Shaping a minibinder against a Chthoniobacter DUF4864 protein

A surface that mixes arginines with nonpolar side chains poses a chemical problem: a binder must shield the greasy parts from water without leaving buried charges unpaired. This site on the DUF4864 domain-containing protein from Chthoniobacter set that problem for a 65-residue minibinder.

Target sequence: MKTRALLVLMLLVSSVTWSWGADDLKPSDVRIKDALRAVVDAQLNAFRRDDYAGAYVFSDTEFRHQCPLDRFERMVRIGYPAIAHSTSARCGLAFDNGDEATVNVRVFSDGREPVDYQYTLRRDGEIWRITGVTLLKDQTTEV

Starting binder: MTQDEYLDELERLNNILTRLRKKGNLSPEEEKLYEETKKEFIRLMKEYQEKFPLPGWPMNTEAVQ

Modelled complex:
Amino acid sequence: MKTRALLVLMLLVSSVTWSWGADDLKPSDVRIKDALRAVVDAQLNAFRRDDYAGAYVFSDTEFRHQCPLDRFERMVRIGYPAIAHSTSARCGLAFDNGDEATVNVRVFSDGREPVDYQYTLRRDGEIWRITGVTLLKDQTTEV
Amino acid sequence: MTQDEYLDELERLNNILTRLRKKGNLSPEEEKLYEETKKEFIRLMKEYQEKFPLPGWPMNTEAVQ
């Protein structure tokens, strides 16, 4: 426990995790919202074309270092079938701090109820890359 | 189980679930198979995520709606 205090100091120094924008996210303006939507739509379109290498490029560099393309493909097909087989999506409100962003996305697929996800993204130069996708529960799936 | 073994079994279960979902109008026996397969898939997904966590894309048991 206490030797993990040093690891906790490293975790407290998780200035690595440093304010990922969660501290000061604000509603995104139209330009940013459109850019985020374009990235999400492009990745969903790549999955629809069965182009997992193309979809993979929209993930951020850190994710790609930790998850090879083969594992990414299997993870999405197995753990995110609504995304893998999406027919359309509706992007909701977006929030950002200039470096990090979130956008809620309702994903439609054949034979399934719509599924709501929160996408997280990080800016990489002039483009946004997806850092994660998390399932949203209940309230947003009723519509 | 190895990571590949987990993914192989999860993939097999997912194929069953996908096939039944696409068919629709399931018989009582097919509904039972679906529910049993979903239960096992959720169990293995939890084990897999604990042993081989994926950053940014958590393998969520609720993805199997």
């Amino acid at each position: 426990m206490k030797t993990r205090a040093l690891l906790v100091l490293m975790l407290l120094v998780s200035s690595v995790t440093w304010s990922w924008g969660a501290d000061d996210l604000k509603p995104s303006d139209v330009r940013i919202k459109d850019a985020l939507r374009a990235v999400v739509d492009a990745q969903l379109n790549a999955f629809r074309r069965d182009d997992y290498a193309g979809a993979y490029v929209f993930s951020d560099t850190e994710f790609r270092h930790q998850c090879p393309l083969d594992r990414f493909e299997r993870m999405v097909r197995i753990g995110y079938p609504a995304i893998a087989h999406s027919t359309s999506a509706r992007c909701g409100l977006a929030f950002d701090n200039g470096d990090e962003a979130t956008v809620n996305v309702r994903v439609f697929s054949d034979g399934r109820e719509p599924v709501d996800y929160q996408y997280t993204l990080r800016r990489d130069g002039e483009i946004w890359r997806i850092t994660g996708v998390t399932l949203l529960k209940d309230q947003t799936t009723e519509v | 189980m190895t990571q590949d073994e987990y993914l192989d079994e999860l993939e097999r279960l997912n194929n069953i679930l996908t096939r039944l979902r696409k068919k629709g109008n399931l018989s009582p026996e097919e509904e039972k198979l679906y529910e049993e397969t979903k239960k096992e898939f959720i169990r293995l997904m939890k084990e897999y995520q604990e042993k081989f966590p994926l950053p940014g894309w958590p393998m969520n048991t609720e993805a199997v709606q």

Every structure here was modeled, and every verdict on binding was a prediction from the modeled interface, not a measurement.

At the start, the binder's first helix lay against target Arg71, Arg74 and Ile78, while a loop after its second helix set Trp57 among nonpolar target side chains. Each mutant was made from the current lead, initially the starting binder, and its mutations were dropped unless they improved on it.

As a result of Phe41 to Tyr and Ala63 to Ser, predicted affinity was lost. In the second helix, Tyr41 hydrogen-bonded to the backbone of target Ile78, replacing phenylalanine's packing, and binder Leu10 lost contact with that isoleucine. Ser63, in the loop, rested against target Pro81, apparently too little compensation.

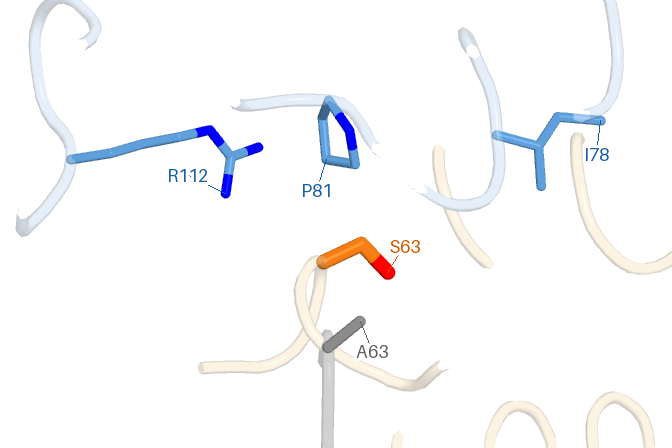
Ala63 to Ser near target Ile78, Pro81 and Arg112, overlaid in the new pose, with the old side chain gray, the new orange and target residues blue. Throughout, dashed lines are the polar contacts of just the one model drawn; the discussion ignores those that don't recur across predictions.

Introducing Leu7 to Val and Leu54 to Ile sharply lowered predicted affinity. Helical Leu7 had covered target Arg74 and Ile78, and loop Leu54 had touched target Cys67 and Met75. The mutant had no reliable placement. Both replacements branch close to the backbone, so shape may have mattered more than greasiness.

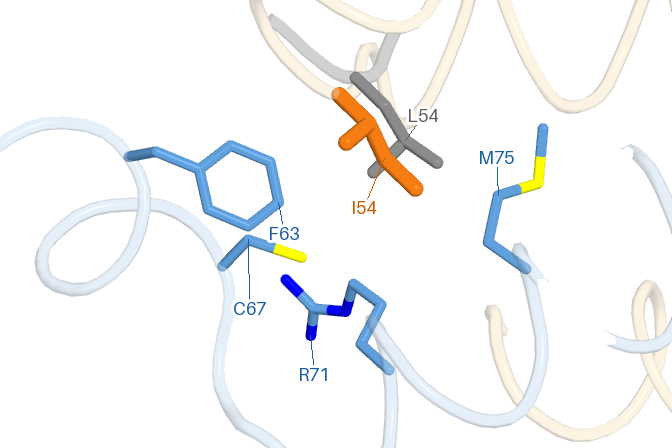
Leu54 to Ile with target Phe63, Cys67, Arg71 and Met75.

By the model's reckoning, the Arg21 to Tyr and Met59 to Glu mutant was a weaker binder than the current lead. It removed a positive charge near target Arg112, but also methionine's packing against target Met75, Ile78 and Gly79. The binder sat differently, and neither new residue held a contact. A carboxylate probably suited that nonpolar patch poorly.

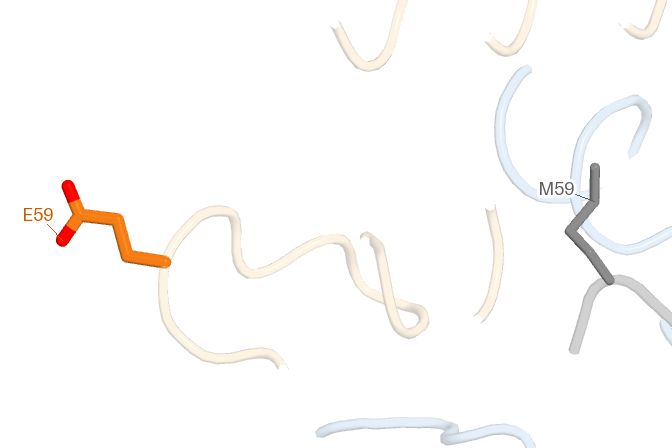
Met59 to Glu, overlaid in the new pose, with no target residue close enough to draw.

In simulations of the complex, the Asp4 to Leu and Glu62 to Gln mutant was predicted to bind less favorably than the current lead. Asp4 had formed salt bridges with target Arg71 and Arg74, whereas leucine only grazed Arg74. Gln62 kept the loop's contact with target Leu135. The lost charge pairing seemingly outweighed new contacts from binder Tyr48, Phe52 and Leu54 to target Arg71.

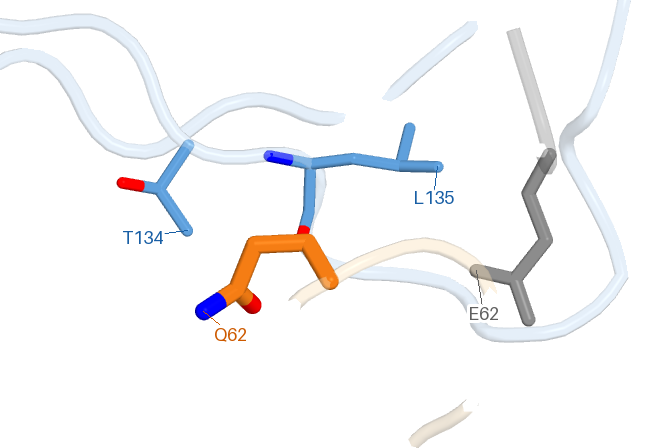
Glu62 to Gln beside target Thr134 and Leu135, overlaid in the new pose.

With Gln3 to Tyr and Gly56 to Gln, much predicted affinity was lost. Gln3 had leaned on target Arg71, and Gly56 had hydrogen-bonded to target Val133, backbone to backbone. No dependable arrangement emerged. The loop may have needed glycine's small size and flexibility to approach that strand.

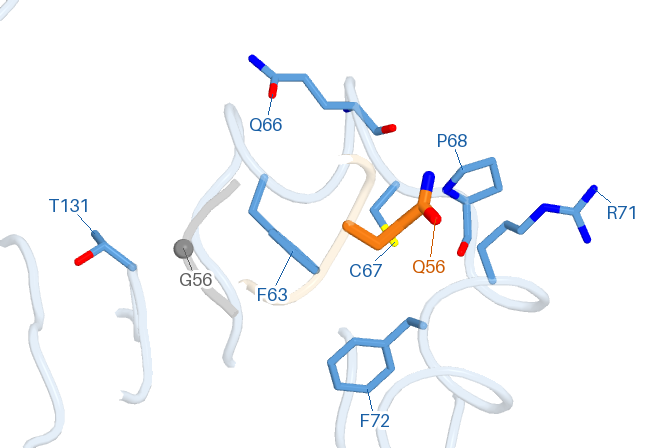
Gly56 to Gln, laid onto the earlier pose, near target Phe63, Gln66, Cys67 and Phe72.

Introducing Asp4 to Trp and Trp57 to Ile lowered computed affinity. Trp4 lay against target Arg71 but could form no salt bridge. Trp57 had nestled among target Phe63, Phe72, Met75, Val76, Tyr80 and Val133, while isoleucine merely brushed other residues in a changed pose. It was probably too small for that pocket.

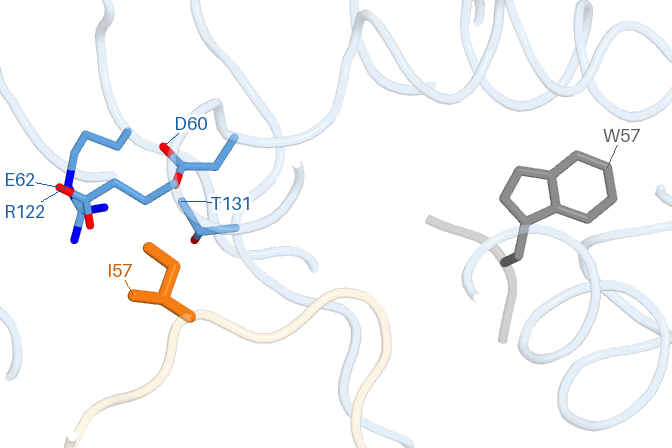
Trp57 to Ile near target Asp60, Glu62, Arg122 and Thr131, overlaid in the new pose.

The model judged the Asp4 to Asn and Asn14 to Glu mutant a weaker binder than the current lead. Glu14 exchanged a hydrogen bond to the backbone of target Arg77 for a salt bridge with target Arg112. Asn4, similar to aspartate in shape but neutral, lost its salt bridges, again suggesting that charge mattered there.

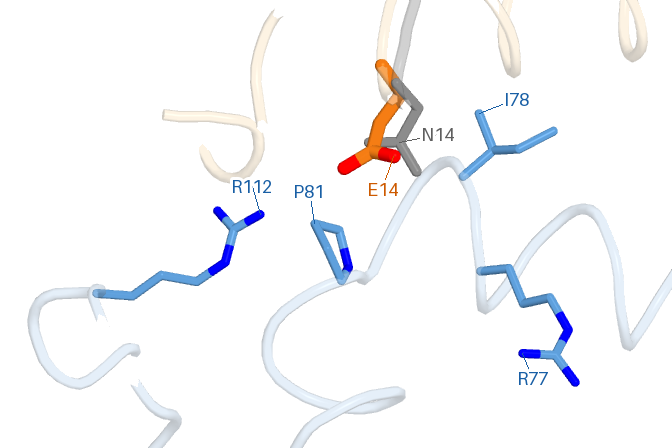
Asn14 to Glu with target Arg77, Ile78, Pro81 and Arg112.

In simulations, the Leu10 to Phe and Met59 to Gln mutant was predicted to bind far less favorably than the current lead. Both original residues had touched target Ile78, and the mutant could not be placed with confidence. Extra bulk in the helix or polarity in the loop could have been responsible.

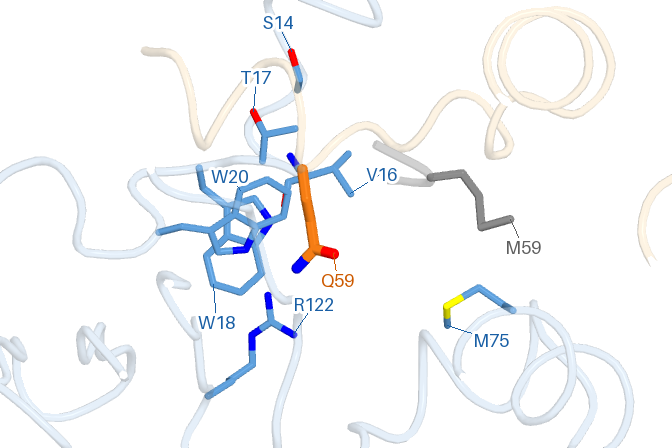
Met59 to Gln, laid onto the earlier pose, with target residues including Trp18, Trp20, Met75 and Arg122.

As a result of Asp8 to Met and Leu54 to Ile, predicted affinity fell steeply. Methionine removed the charge that had paired with target Arg74, and isoleucine reshaped the side chain beside target Cys67 and Met75. As with the earlier Ile54 mutant, no convincing complex formed, though neither isolated that mutation.

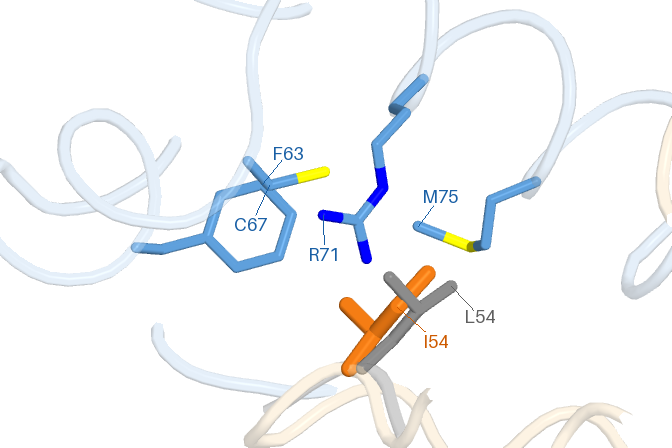
Leu54 to Ile amid target Phe63, Cys67, Arg71 and Met75.

Introducing Asn14 to Phe and Ala63 to Asn raised predicted affinity. Phe14 gave up the hydrogen bond to target Arg77 and covered target Ile78 and Pro81, nonpolar partners suited to a ring. Where alanine had only skimmed the surface, Asn63 met target Pro81 and hydrogen-bonded to target Tyr117. Either could have helped, and both passed into the current lead.

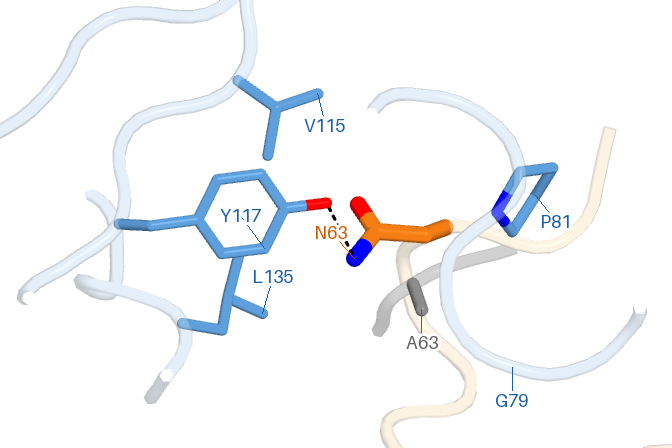
Ala63 to Asn with target Gly79, Pro81, Val115, Tyr117 and Leu135.

By the model's reckoning, the Gln3 to Glu and Met59 to Trp mutant was a much stronger binder than the current lead. Glu3 turned simple contact with target Arg71 into a salt bridge. Trp59 spread over target Met75, Ile78, Gly79 and Tyr80 and hydrogen-bonded to the Met75 backbone, as an indole's broad face and NH allow. The binder shifted, bringing its Phe14, Leu17 and Arg21 to target Val143, while its Asp4 released target Arg71 and its Leu54 lost some packing. Both mutations were carried forward, their separate contributions unknown.

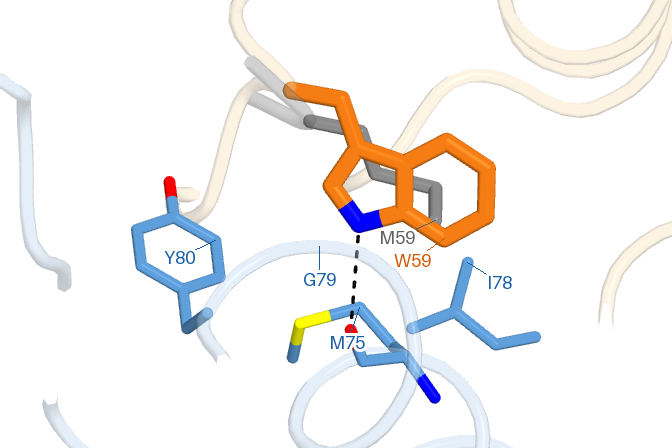
Met59 to Trp with target Met75, Ile78, Gly79 and Tyr80.

From the simulated complex, the Asp8 to Glu and Arg21 to Gln mutant was expected to bind far less favorably than the current lead. Glu8 kept its charge yet lost the salt bridge to target Arg74, suggesting that length mattered too. Gln21 escaped the like charge of target Arg112 but forfeited hydrogen bonds to the target backbone at Gly111 and Val143. Binder Phe14 and Leu17 also left that valine.

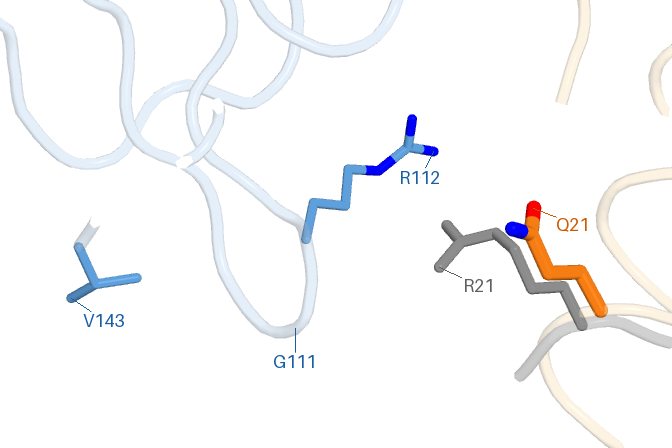
Arg21 to Gln with target Gly111, Arg112 and Val143.

With Phe14 to Tyr and Asn60 to Ser, a great deal of predicted affinity was lost. Tyr14 retained target Pro81 but not Ile78 or Val143, perhaps because its hydroxyl disfavored burial. The shorter Ser60 still touched target Leu135 but lost the hydrogen bond to target Thr141.

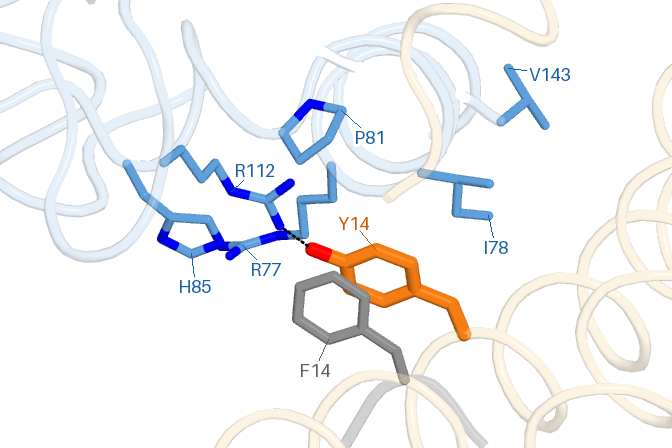
Phe14 to Tyr with target residues including Ile78, Pro81 and Val143.

Introducing Leu7 to Phe and Phe41 to Thr lowered modeled affinity. Phe7 reached beyond target Arg74 to Arg71 and Ile78, but the small Thr41 lost hold of Ile78, and binder Phe14 slipped off target Pro81 and Val143. The local gain apparently could not repay those losses.

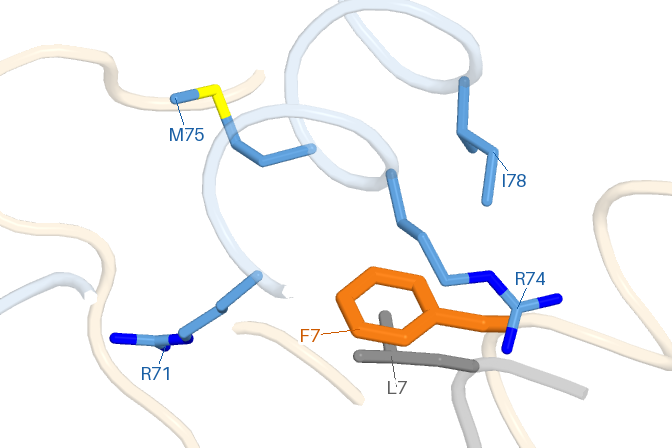
Leu7 to Phe with target Arg71, Arg74, Met75 and Ile78.

The model judged the Leu7 to Ile and Glu11 to Gln mutant a far weaker binder than the current lead. Leu7 had lain along target Arg74 while Glu11 paired with its charge. No trustworthy pose remained to explain the result, though neutralizing the acid or branching near the helix backbone were plausible causes.

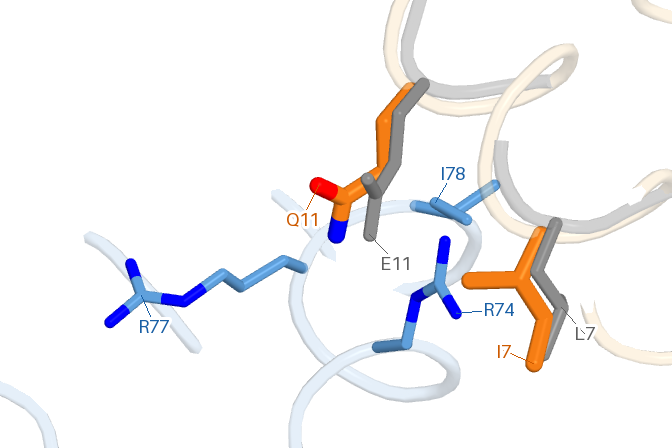
Leu7 to Ile and Glu11 to Gln, laid onto the earlier pose, near target Arg74, Arg77 and Ile78.

In simulations, the Asp8 to Asn and Asn63 to Phe mutant was predicted to bind much less favorably than the current lead. Asn8 offered target Arg74 a hydrogen bond in place of a salt bridge. Phe63 settled on target Pro81 and Leu135, abandoning contact with target Thr140 and backbone pairing with Thr141. Either exchange may have been costly.

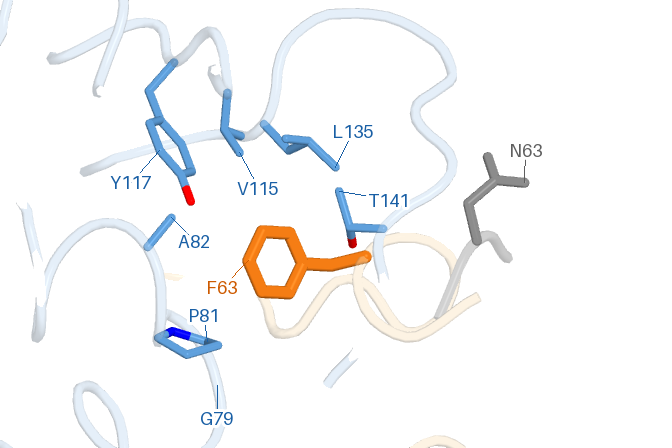
Asn63 to Phe near target Pro81, Tyr117, Leu135 and Thr141, overlaid in the new pose.

As a result of Glu11 to Asp and Phe14 to His, predicted affinity declined. Asp11 preserved the contacts with target Arg74 and Ile78, although binder Asp4 lost its bridge to that arginine. The more polar His14 made only glancing contact with target Arg77, Ile78 and Pro81, consistent with a preference for a nonpolar ring there.

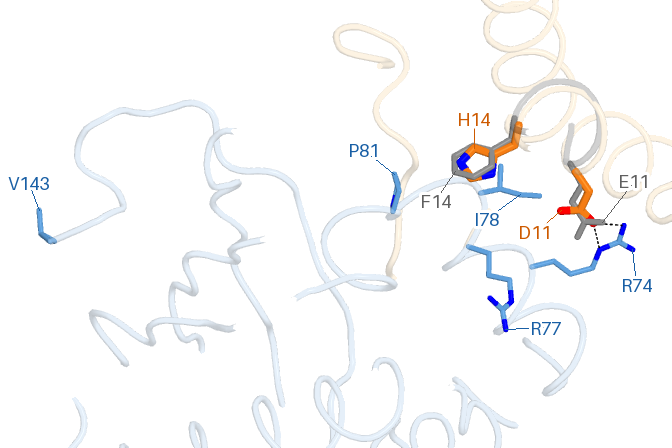
Glu11 to Asp and Phe14 to His with target Arg74, Arg77, Ile78, Pro81 and Val143.

The best design overall combined Gln3 to Glu, Asn14 to Phe, Met59 to Trp and Ala63 to Asn. Its interface was confidently modeled, and it was predicted to bind far better than the start.

Final binder: MTEDEYLDELERLFNILTRLRKKGNLSPEEEKLYEETKKEFIRLMKEYQEKFPLPGWPWNTENVQ

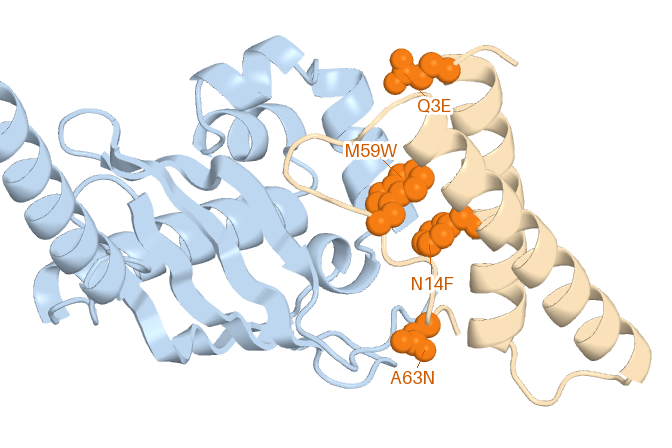
The final complex, with the target pale blue, the binder pale orange and side chains changed from the start as orange spheres.

Because mutations came in pairs, preferences at single positions remained inferences. The predictions favored an acidic first helix, with Glu3 facing target Arg71 and Asp4, Asp8 and Glu11 around target Arg74, backed by Leu7. They favored nonpolar cover for target Ile78 from binder Leu10, Phe14 and Phe41, with Arg21 reaching the target backbone. In the binder's loop, they favored Leu54 and Gly56 leading into the large rings of Trp57 and Trp59 around target Met75 and Tyr80, followed by Asn60 and Asn63 bonding to target Thr141. The changes to avoid, by these predictions, were neutralizing or resizing the helix's acids, placing branches near the backbone at binder positions 7 and 54, enlarging Gly56, shrinking Trp57, and making positions 14, 41 or 59 more polar.